User: What surface of the target does this nanobody cover? The target is a DUF2384 domain-containing protein from Mesorhizobium sp., and I have both starting sequences, with residues numbered sequentially along each chain.
Target: MHVAAPDARQGAGQPTIPVELEAFFAVAEKWHLSTEEQITLLGSPGRSTFFKWKKEGGTPPPDTRERVSHMLGIWKSLRILFTQDERGEAWVRAKNRYFDGASALDVMLEGMSGIIRVRRYLDAQRGA
Starting nanobody: QVQLQESGGGLVQAGGSLRLSCAASGNISMILLMGWYRQAPGKEREFVASITLFLKTRYADSVKGRFTISRDNAKNTVYLQMNSLKPEDTAVYYCAVEALPGGVSGDSQIYWGQGTQVTVSS

Co-folded model of the target and the binder:
């Protein structure tokens, strides 16, 4: 008897979306990200690839998975730092003196280094 | 590093109810998915139900309408309310969690509980 590896997202023939991507798309909705912003944050896949990932799933490349992991970390840090979720969600777009008047989202849209910079900033605010 | 503690199993008569719980603890950054699987003697382990971080649920056809999965993100705990139980529901029920481990960026990992016995008598 062989026990198959669990994939709790699969049932009754439903498409499989990687759980990390599914979480990203949920966060993107909370941050009110445009399609273009989502594509850029995911490492600029083609638009058809992006919509395929969102609708049916797929296997994103390692760079995309790393970007998602950092962005989920940013989301978690905001949930810890702000008692009201709406304030943390608004912070992402607010102009920020630490980022020379740019928003955290503007910095993240620059690429992986920007995403990591925002995450490190928030980690420092939590108790570094 | 990640520990899952299941509870709530036991013996119940057909038509009865049980509520399973599973609490996750340890070095966890984020729990992306929590779910339940079951295995009856001589059978393969099968999917029962799952719930995502944002509360999207899935159920096996055999349990739809009778079982309800829920999750408390503050407690890192998943619940399975099992109603209208049948002898065919007799199995060891396993909690499963897909989570990002704490500390560093990396791929999610799947963790399993030790299982809890559910026995439904006629």
């Amino acid at each position: 008897m062989h026990v198959a590896a669990p994939d709790a997202r699969q049932g009754a023939g439903q498409p499989t979306i990687p759980v990390e991507l599914e979480a990203f798309f949920a966060v993107a909705e909370k941050w009110h990200l445009s399609t273009e912003e989502q594509i850029t944050l995911l490492g600029s896949p083609g638009r058809s690839t992006f919509f395929k990932w969102k609708k049916e799933g797929g296997t994103p490349p390692p760079d995309t998975r790393e970007r998602v992991s950092h962005m989920l970390g940013i989301w978690k840090s905001l949930r810890i730092l702000f008692t009201q979720d709406e304030r943390g969600e608004a912070w992402v777009r607010a102009k920020n003196r630490y980022f020379d008047g740019a928003s955290a989202l503007d910095v993240m849209l620059e690429g992986m280094s920007g995403i990591i910079r925002v995450r490190r900033y928030l980690d420092a605010q939590r108790g570094a | 590093q990640v520990q899952l503690q299941e509870s709530g199993g036991g013996l119940v008569q057909a038509g009865g109810s049980l509520r399973l719980s599973c609490a996750a603890s340890g070095n966890i950054s984020m729990i992306l998915l929590m779910g339940w699987y079951r295995q009856a003697p001589g059978k393969e382990r099968e999917f029962v139900a799952s719930i995502t971080l944002f509360l999207k649920t899935r159920y096996a056809d055999s349990v739809k309408g009778r079982f309800t999965i829920s999750r408390d993100n503050a407690k890192n705990t998943v619940y399975l309310q099992m109603n209208s139980l049948k002898p065919e529901d007799t199995a060891v029920y396993y909690c499963a969690v897909e989570a990002l481990p704490g500390g560093v960026s990396g791929d999610s990992q799947i963790y399993w509980g030790q299982g809890t016995q559910v026995t439904v008598s006629s």

Expert: It covers a patch built mostly from helices, with a loop near the target's N-terminus along one edge. One helical stretch offers Val19, Glu20, Glu22, Ala23, Ala26, Val27 and Lys30; another offers Arg65, Leu72, Trp75 and Lys76. So the patch has a greasy middle with charged residues around it. In the starting design, the nanobody's Phe54, in CDR2, lies against Ala23, Ala26, Val27, Lys30 and Trp75, while other CDR residues reach the rim and the loop. All of this, structures and binding outcomes alike, is computed; nothing here has been measured in a laboratory.

User: Let's start in CDR3. What does the replacement Leu100Tyr do?

Expert: Leu100Tyr is much more likely to bind than the starting design, by the model, and it becomes the running best. The binder's Leu100 only grazes the target's Leu72, whereas Tyr100 makes firm contact with both Ser69 and Leu72. A larger aromatic side chain probably covers more of this helix. The gain comes despite two losses elsewhere: Arg58 leaves the target's Arg9, and Ser108 gives up its hydrogen bond to Glu20.

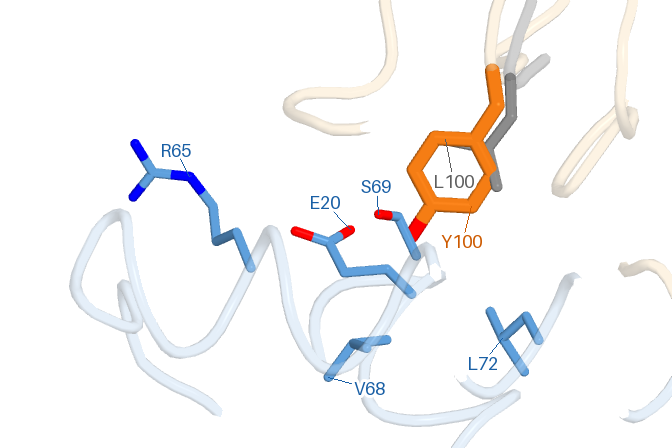
Leu100Tyr beside the target's Ser69 and Leu72, with the old side chain in gray, the new one in orange and the target's residues in blue. These views use one predicted model apiece and draw its polar contacts as dashes; the text goes by what most predictions agree on, which may be fewer bonds.

User: With Tyr100 in place, what about Arg58Asn, at the end of CDR2?

Expert: Arg58Asn scores level with the running best, which stays as it is. The binder's Arg58 has only a glancing contact with the target's Thr16, and Asn58 has no lasting contact at all. There was probably little to lose. A backbone hydrogen bond from the binder's Gly106 to Ser69 also disappears, without a visible penalty.

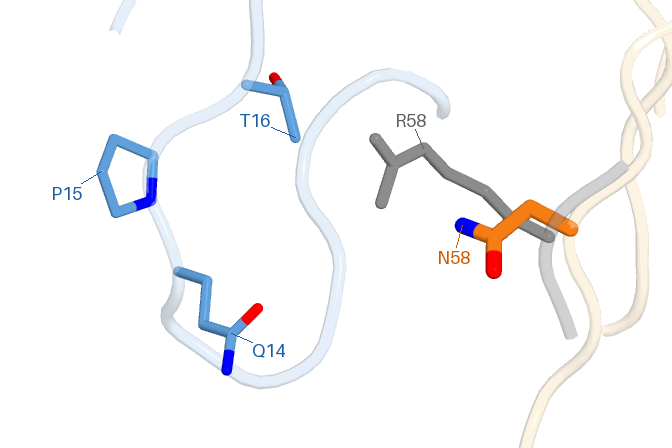
Arg58Asn near the target's Gln14, Pro15 and Thr16.

User: Next is Ile110Met, late in CDR3. How does it fare?

Expert: Ile110Met is predicted to be tolerated, with no real change in binding, so it is not carried forward. Ile110 of the binder rests against Ala5 and Pro6 in the target's N-terminal loop, and Met110 keeps no steady contact there. The likely reading is that this small greasy contact contributes little.

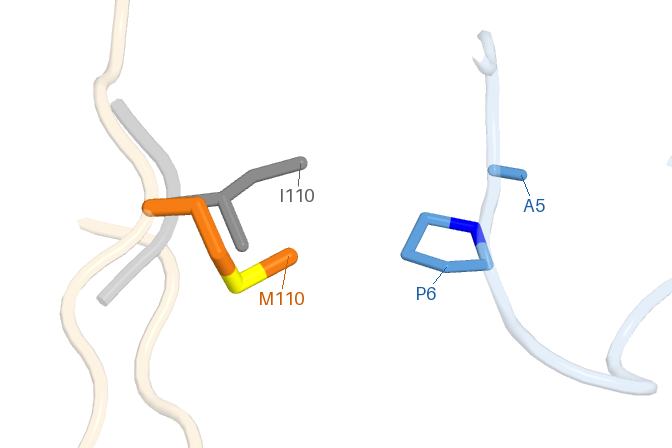
Ile110Met near the target's Ala5 and Pro6.

User: The following trial joins two loops: Leu53Pro in CDR2 + Tyr100Phe in CDR3. What happens?

Expert: Leu53Pro + Tyr100Phe is predicted to be severely damaging, and the running best is kept. Before the change, the binder's Leu53 sits against the target's Trp75, and Tyr100 against Ser69 and Leu72. The model can't settle on a binding arrangement for the double variant, so there are no new contacts to compare. Proline restricts the backbone and may disturb CDR2, but this trial can't divide the blame between the two replacements.

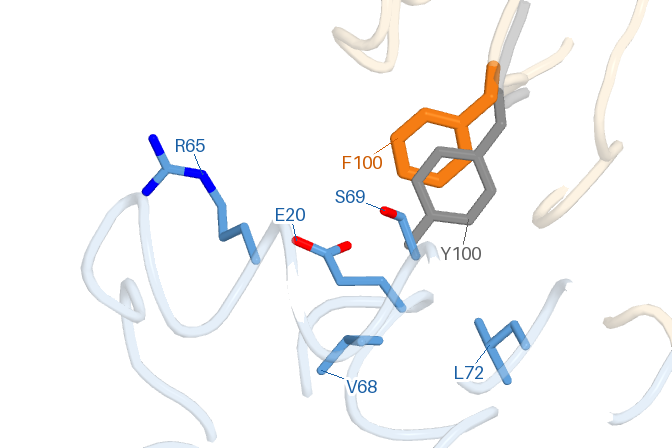
Tyr100Phe, laid onto the earlier design's pose, near the target's Ser69 and Leu72.

User: And Leu53Ser + Lys56Phe, both in CDR2?

Expert: Leu53Ser + Lys56Phe scores far below the running best, which is unchanged. The starting side chains do two different jobs: Leu53 meets the target's Trp75, and Lys56 forms a salt bridge with Glu22. Serine is small and polar, and phenylalanine has no charge, so both jobs are probably compromised. Again the model gives no dependable placement, and the share of each replacement remains unknown.

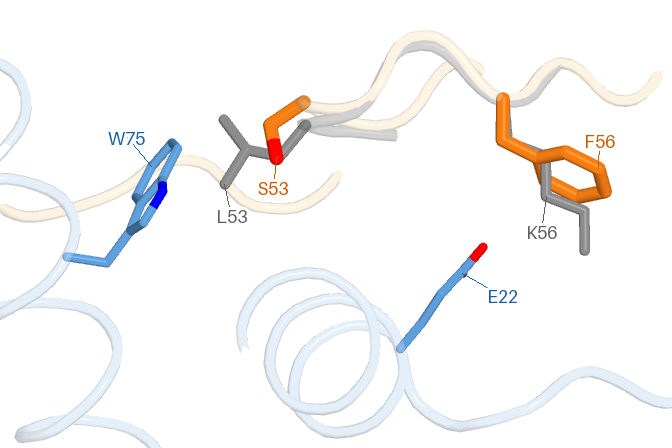
Leu53Ser and Lys56Phe, laid onto the earlier design's pose, near the target's Glu22 and Trp75.

User: What about Ser50Pro in CDR2 + Ser108Asp in CDR3?

Expert: By the model, Ser50Pro + Ser108Asp is far less likely to bind, and neither replacement is retained. In the running best, Ser50 has no lasting contact with the target, and Ser108 lightly meets Glu20. Asp108 would bring a negative charge towards that negative residue, which is a plausible problem. So is the stiffer backbone at Pro50. With no trustworthy pose for the pair, the two can't be separated.

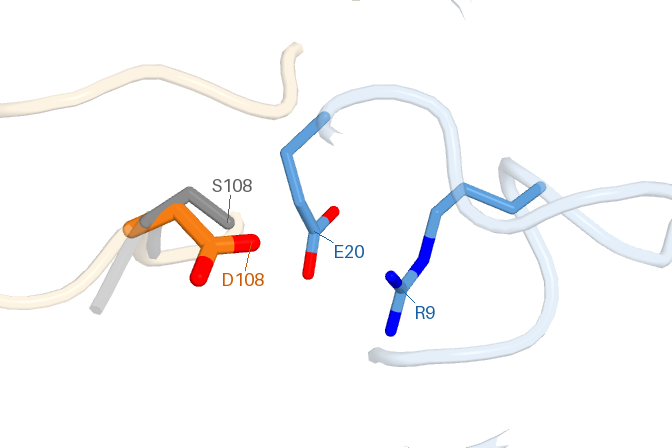
Ser108Asp, laid onto the earlier design's pose, near the target's Arg9 and Glu20.

User: Now a single replacement at the start of CDR3, Glu98Lys. Does it change the prediction?

Expert: Yes: Glu98Lys is predicted to bind more tightly, by a clear margin, and it becomes the new running best. The binder's Glu98 has a salt bridge with the target's Arg9 and touches Val19, but it also lies close to Glu20, which carries the same charge. Lys98 gives up the Arg9 bridge and forms one with Glu20 instead. Swapping repulsion for attraction probably helps, and Ser108 regains its hydrogen bond to Glu20.

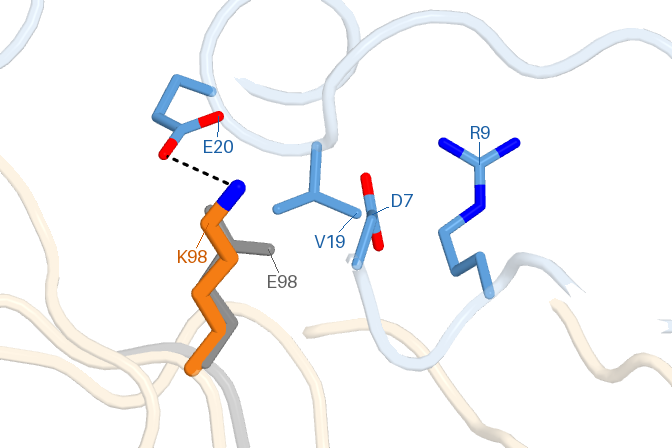
Glu98Lys near the target's Arg9, Val19 and Glu20.

User: In CDR1, what does Ser29Asp do to that design?

Expert: Ser29Asp is predicted to be harmless but no improvement, so Ser29 stays. The backbone of residue 29 keeps its hydrogen bond to the target's Lys76 with either side chain. Asp29 adds a salt bridge with Arg119, as opposite charges allow. The contacts don't explain why that extra bridge brings no predicted gain.

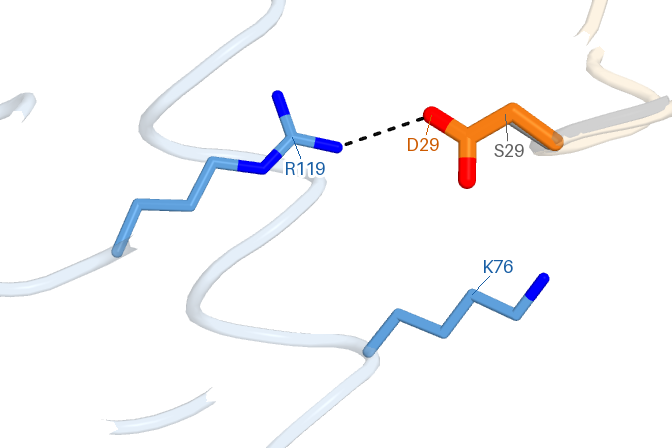
Ser29Asp near the target's Lys76 and Arg119.

User: Back to CDR3: how does Tyr100Leu compare with the running best?

Expert: Tyr100Leu is predicted to bind more weakly, a plain step down, and Tyr100 is kept. Leu100 still touches the target's Ser69 but loses Leu72. This restores the starting residue in a design that now has Lys98, and the direction agrees with the first trial. The smaller, non-aromatic side chain probably covers too little of the helix.

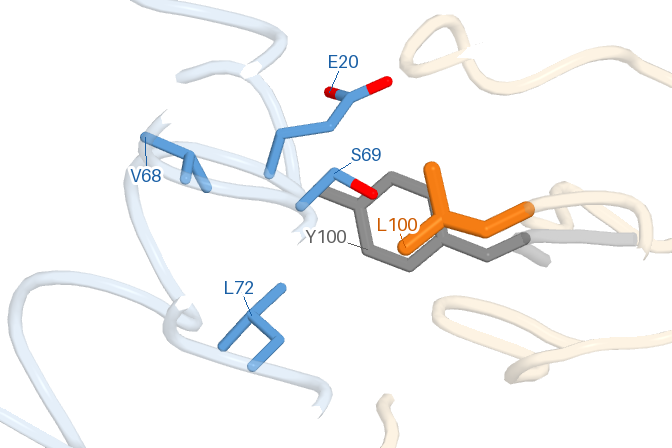
Tyr100Leu near the target's Ser69 and Leu72.

User: Leu53 comes up again, this time alone, as Leu53Arg. What is the outcome?

Expert: Leu53Arg is predicted to be highly damaging, and the running best stands. The binder's Leu53 lies against the target's Trp75, and with Arg53 the model no longer finds a convincing pose. A charged side chain is probably a poor substitute for a greasy one against that tryptophan. Here position 53 is tested by itself, so a change there can be enough to upset the prediction. That still doesn't show how Pro53 or Ser53 would behave alone.

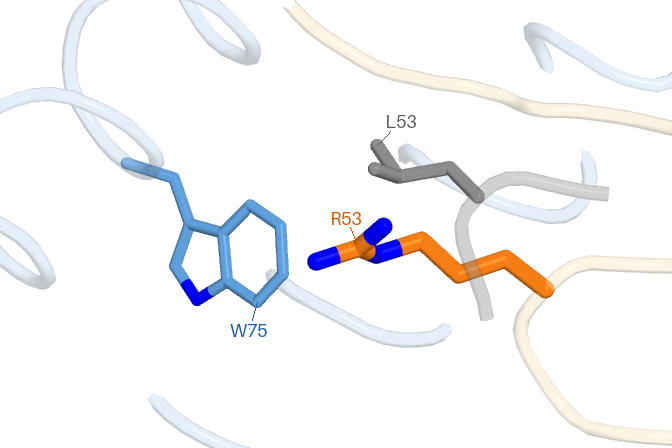
Leu53Arg near the target's Trp75.

User: What does Asp107Asn do, further along CDR3?

Expert: Asp107Asn makes no clear difference, by the model, and is not adopted. The binder's Asp107 forms a salt bridge with the target's Arg65; Asn107 replaces it with a hydrogen bond to the same residue. A neutral polar side chain can still pair with arginine, which may be why the change is tolerated. The backbone of Ser105 also gains a hydrogen bond to Ser69.

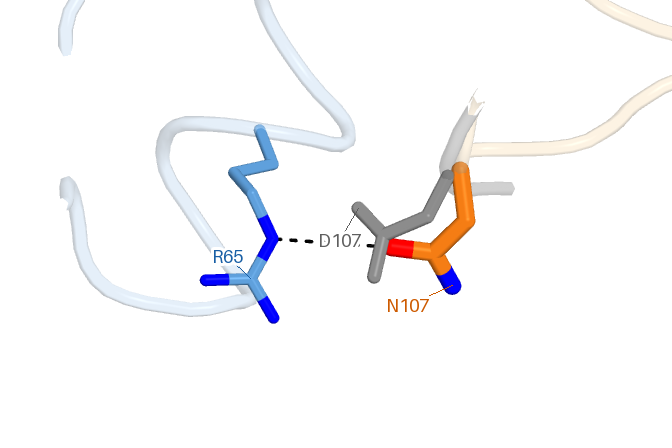
Asp107Asn near the target's Arg65.

User: Position 110 returns with a charged residue, Ile110Asp. Is that different?

Expert: Ile110Asp scores about even with the running best, so Ile110 remains. Ile110 touches the target's Ala5, while Asp110 has no lasting contact. Nearby, Trp112 of the binder picks up Ala5, but Lys98 loses its salt bridge with Glu20 and Asp107 moves off Arg65. The contacts don't make clear why those losses carry no predicted cost.

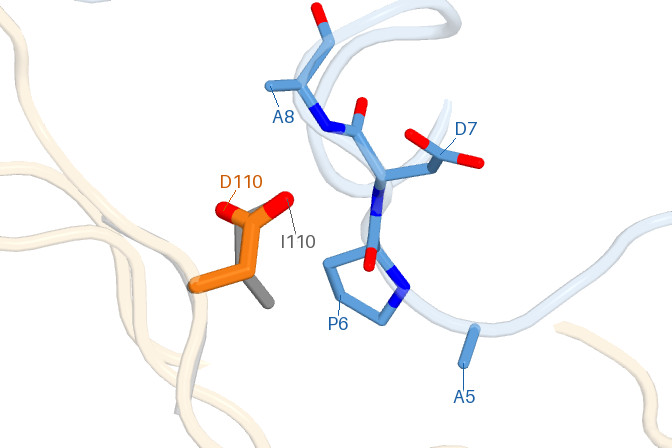
Ile110Asp near the target's Ala5 and Pro6.

User: And Tyr100Ser?

Expert: Tyr100Ser is predicted to be strongly harmful, and Tyr100 is retained. Where Tyr100 covers the target's Ser69 and Leu72, Ser100 makes no steady contact, and Asp107 also loses its packing against Arg65. Serine is probably too small to fill the space. Across the single changes here, tyrosine is favored over leucine, and serine suffers the larger drop.

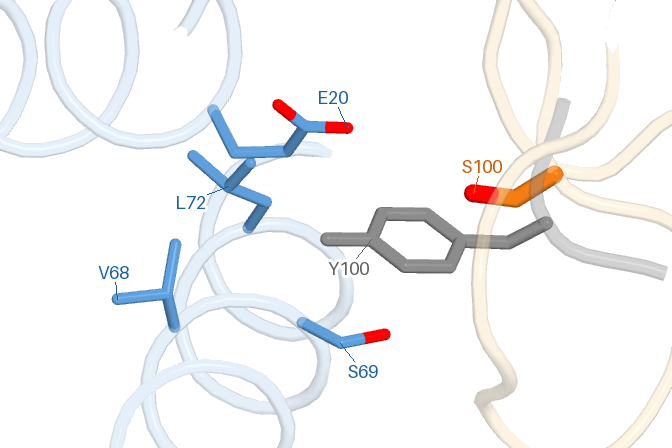
Tyr100Ser near the target's Ser69 and Leu72.

User: Next come Met30Val in CDR1 + Arg58Phe at the end of CDR2. What do they do together?

Expert: Met30Val + Arg58Phe is predicted to be advantageous, by a clear margin, and both replacements enter the running best. Val30 keeps the binder's contacts with the target's Leu72 and Lys76 but gives up Trp75. Arg58 only brushes Gln10, whereas Phe58 settles against Gly13 and Pro15, a surface that probably suits an aromatic side chain better. The whole pose also shifts, and Ser29 gains a hydrogen bond to Arg119. Neither replacement is tested alone, so the credit stays shared.

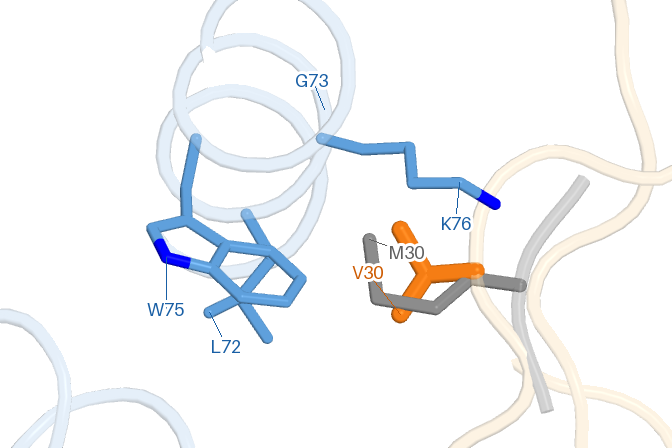
Met30Val near the target's Leu72, Trp75 and Lys76.

User: Does Ile110Asp behave differently in this new design?

Expert: No, Ile110Asp is again predicted to be neutral, and the running best keeps Ile110. Ile110 now has no lasting contact with the target, and Asp110 only skims Ala5, so there is probably little at stake at this position. Around it, Val104 reaches His70, the backbone of Ser105 hydrogen-bonds to Ser69, and Trp112 meets Val3, while Lys98 again loses its salt bridge with Glu20.

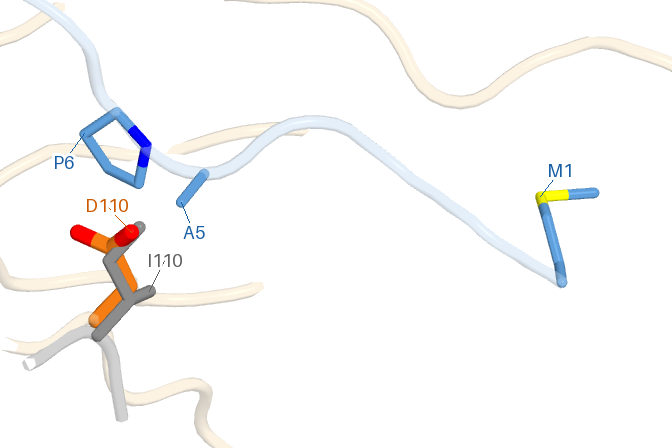
Ile110Asp near the target's Ala5 and Pro6.

User: Which design stands as the overall best, and what does this target want from a binder?

Expert: The overall best carries Met30Val, Arg58Phe, Glu98Lys and Leu100Tyr, and is predicted to bind far better than the starting design.
Final nanobody: QVQLQESGGGLVQAGGSLRLSCAASGNISVILLMGWYRQAPGKEREFVASITLFLKTFYADSVKGRFTISRDNAKNTVYLQMNSLKPEDTAVYYCAVKAYPGGVSGDSQIYWGQGTQVTVSS

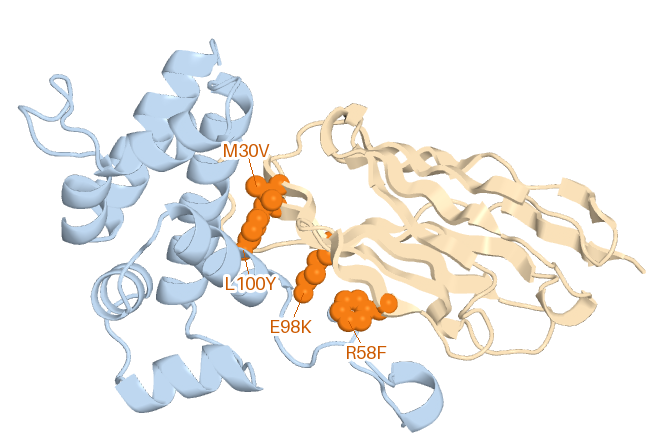
The whole final complex, with the target in pale blue, the nanobody in pale orange and the side chains that differ from the start as orange spheres.

The predictions favor a binder that covers the greasy helical patch and matches the charges around it. At position 100 they favor a large aromatic: tyrosine, against Ser69 and Leu72, outranks leucine and serine, while phenylalanine is seen only in a failed pair. At position 53 they favor keeping leucine against Trp75 and avoiding arginine; proline and serine also fail, but only alongside other changes. Phe54 has the broadest greasy contact, though no trial tests it.

For charge, a positive residue at 98 suits Glu20 better than a negative one, although that salt bridge can vanish without a predicted cost. Position 107 accepts aspartate or asparagine facing Arg65. Keeping Lys56 opposite Glu22 looks sensible, but its role is never isolated.

Phenylalanine at 58, near Gly13 and Pro15, and valine at 30 are favored as a pair, with their separate effects unknown. Positions 29 and 110 tolerate the changes tried, so they look like poor places to seek large gains. Proline at 50 and aspartate at 108 are best treated with caution, since they fail together and neither is tested alone.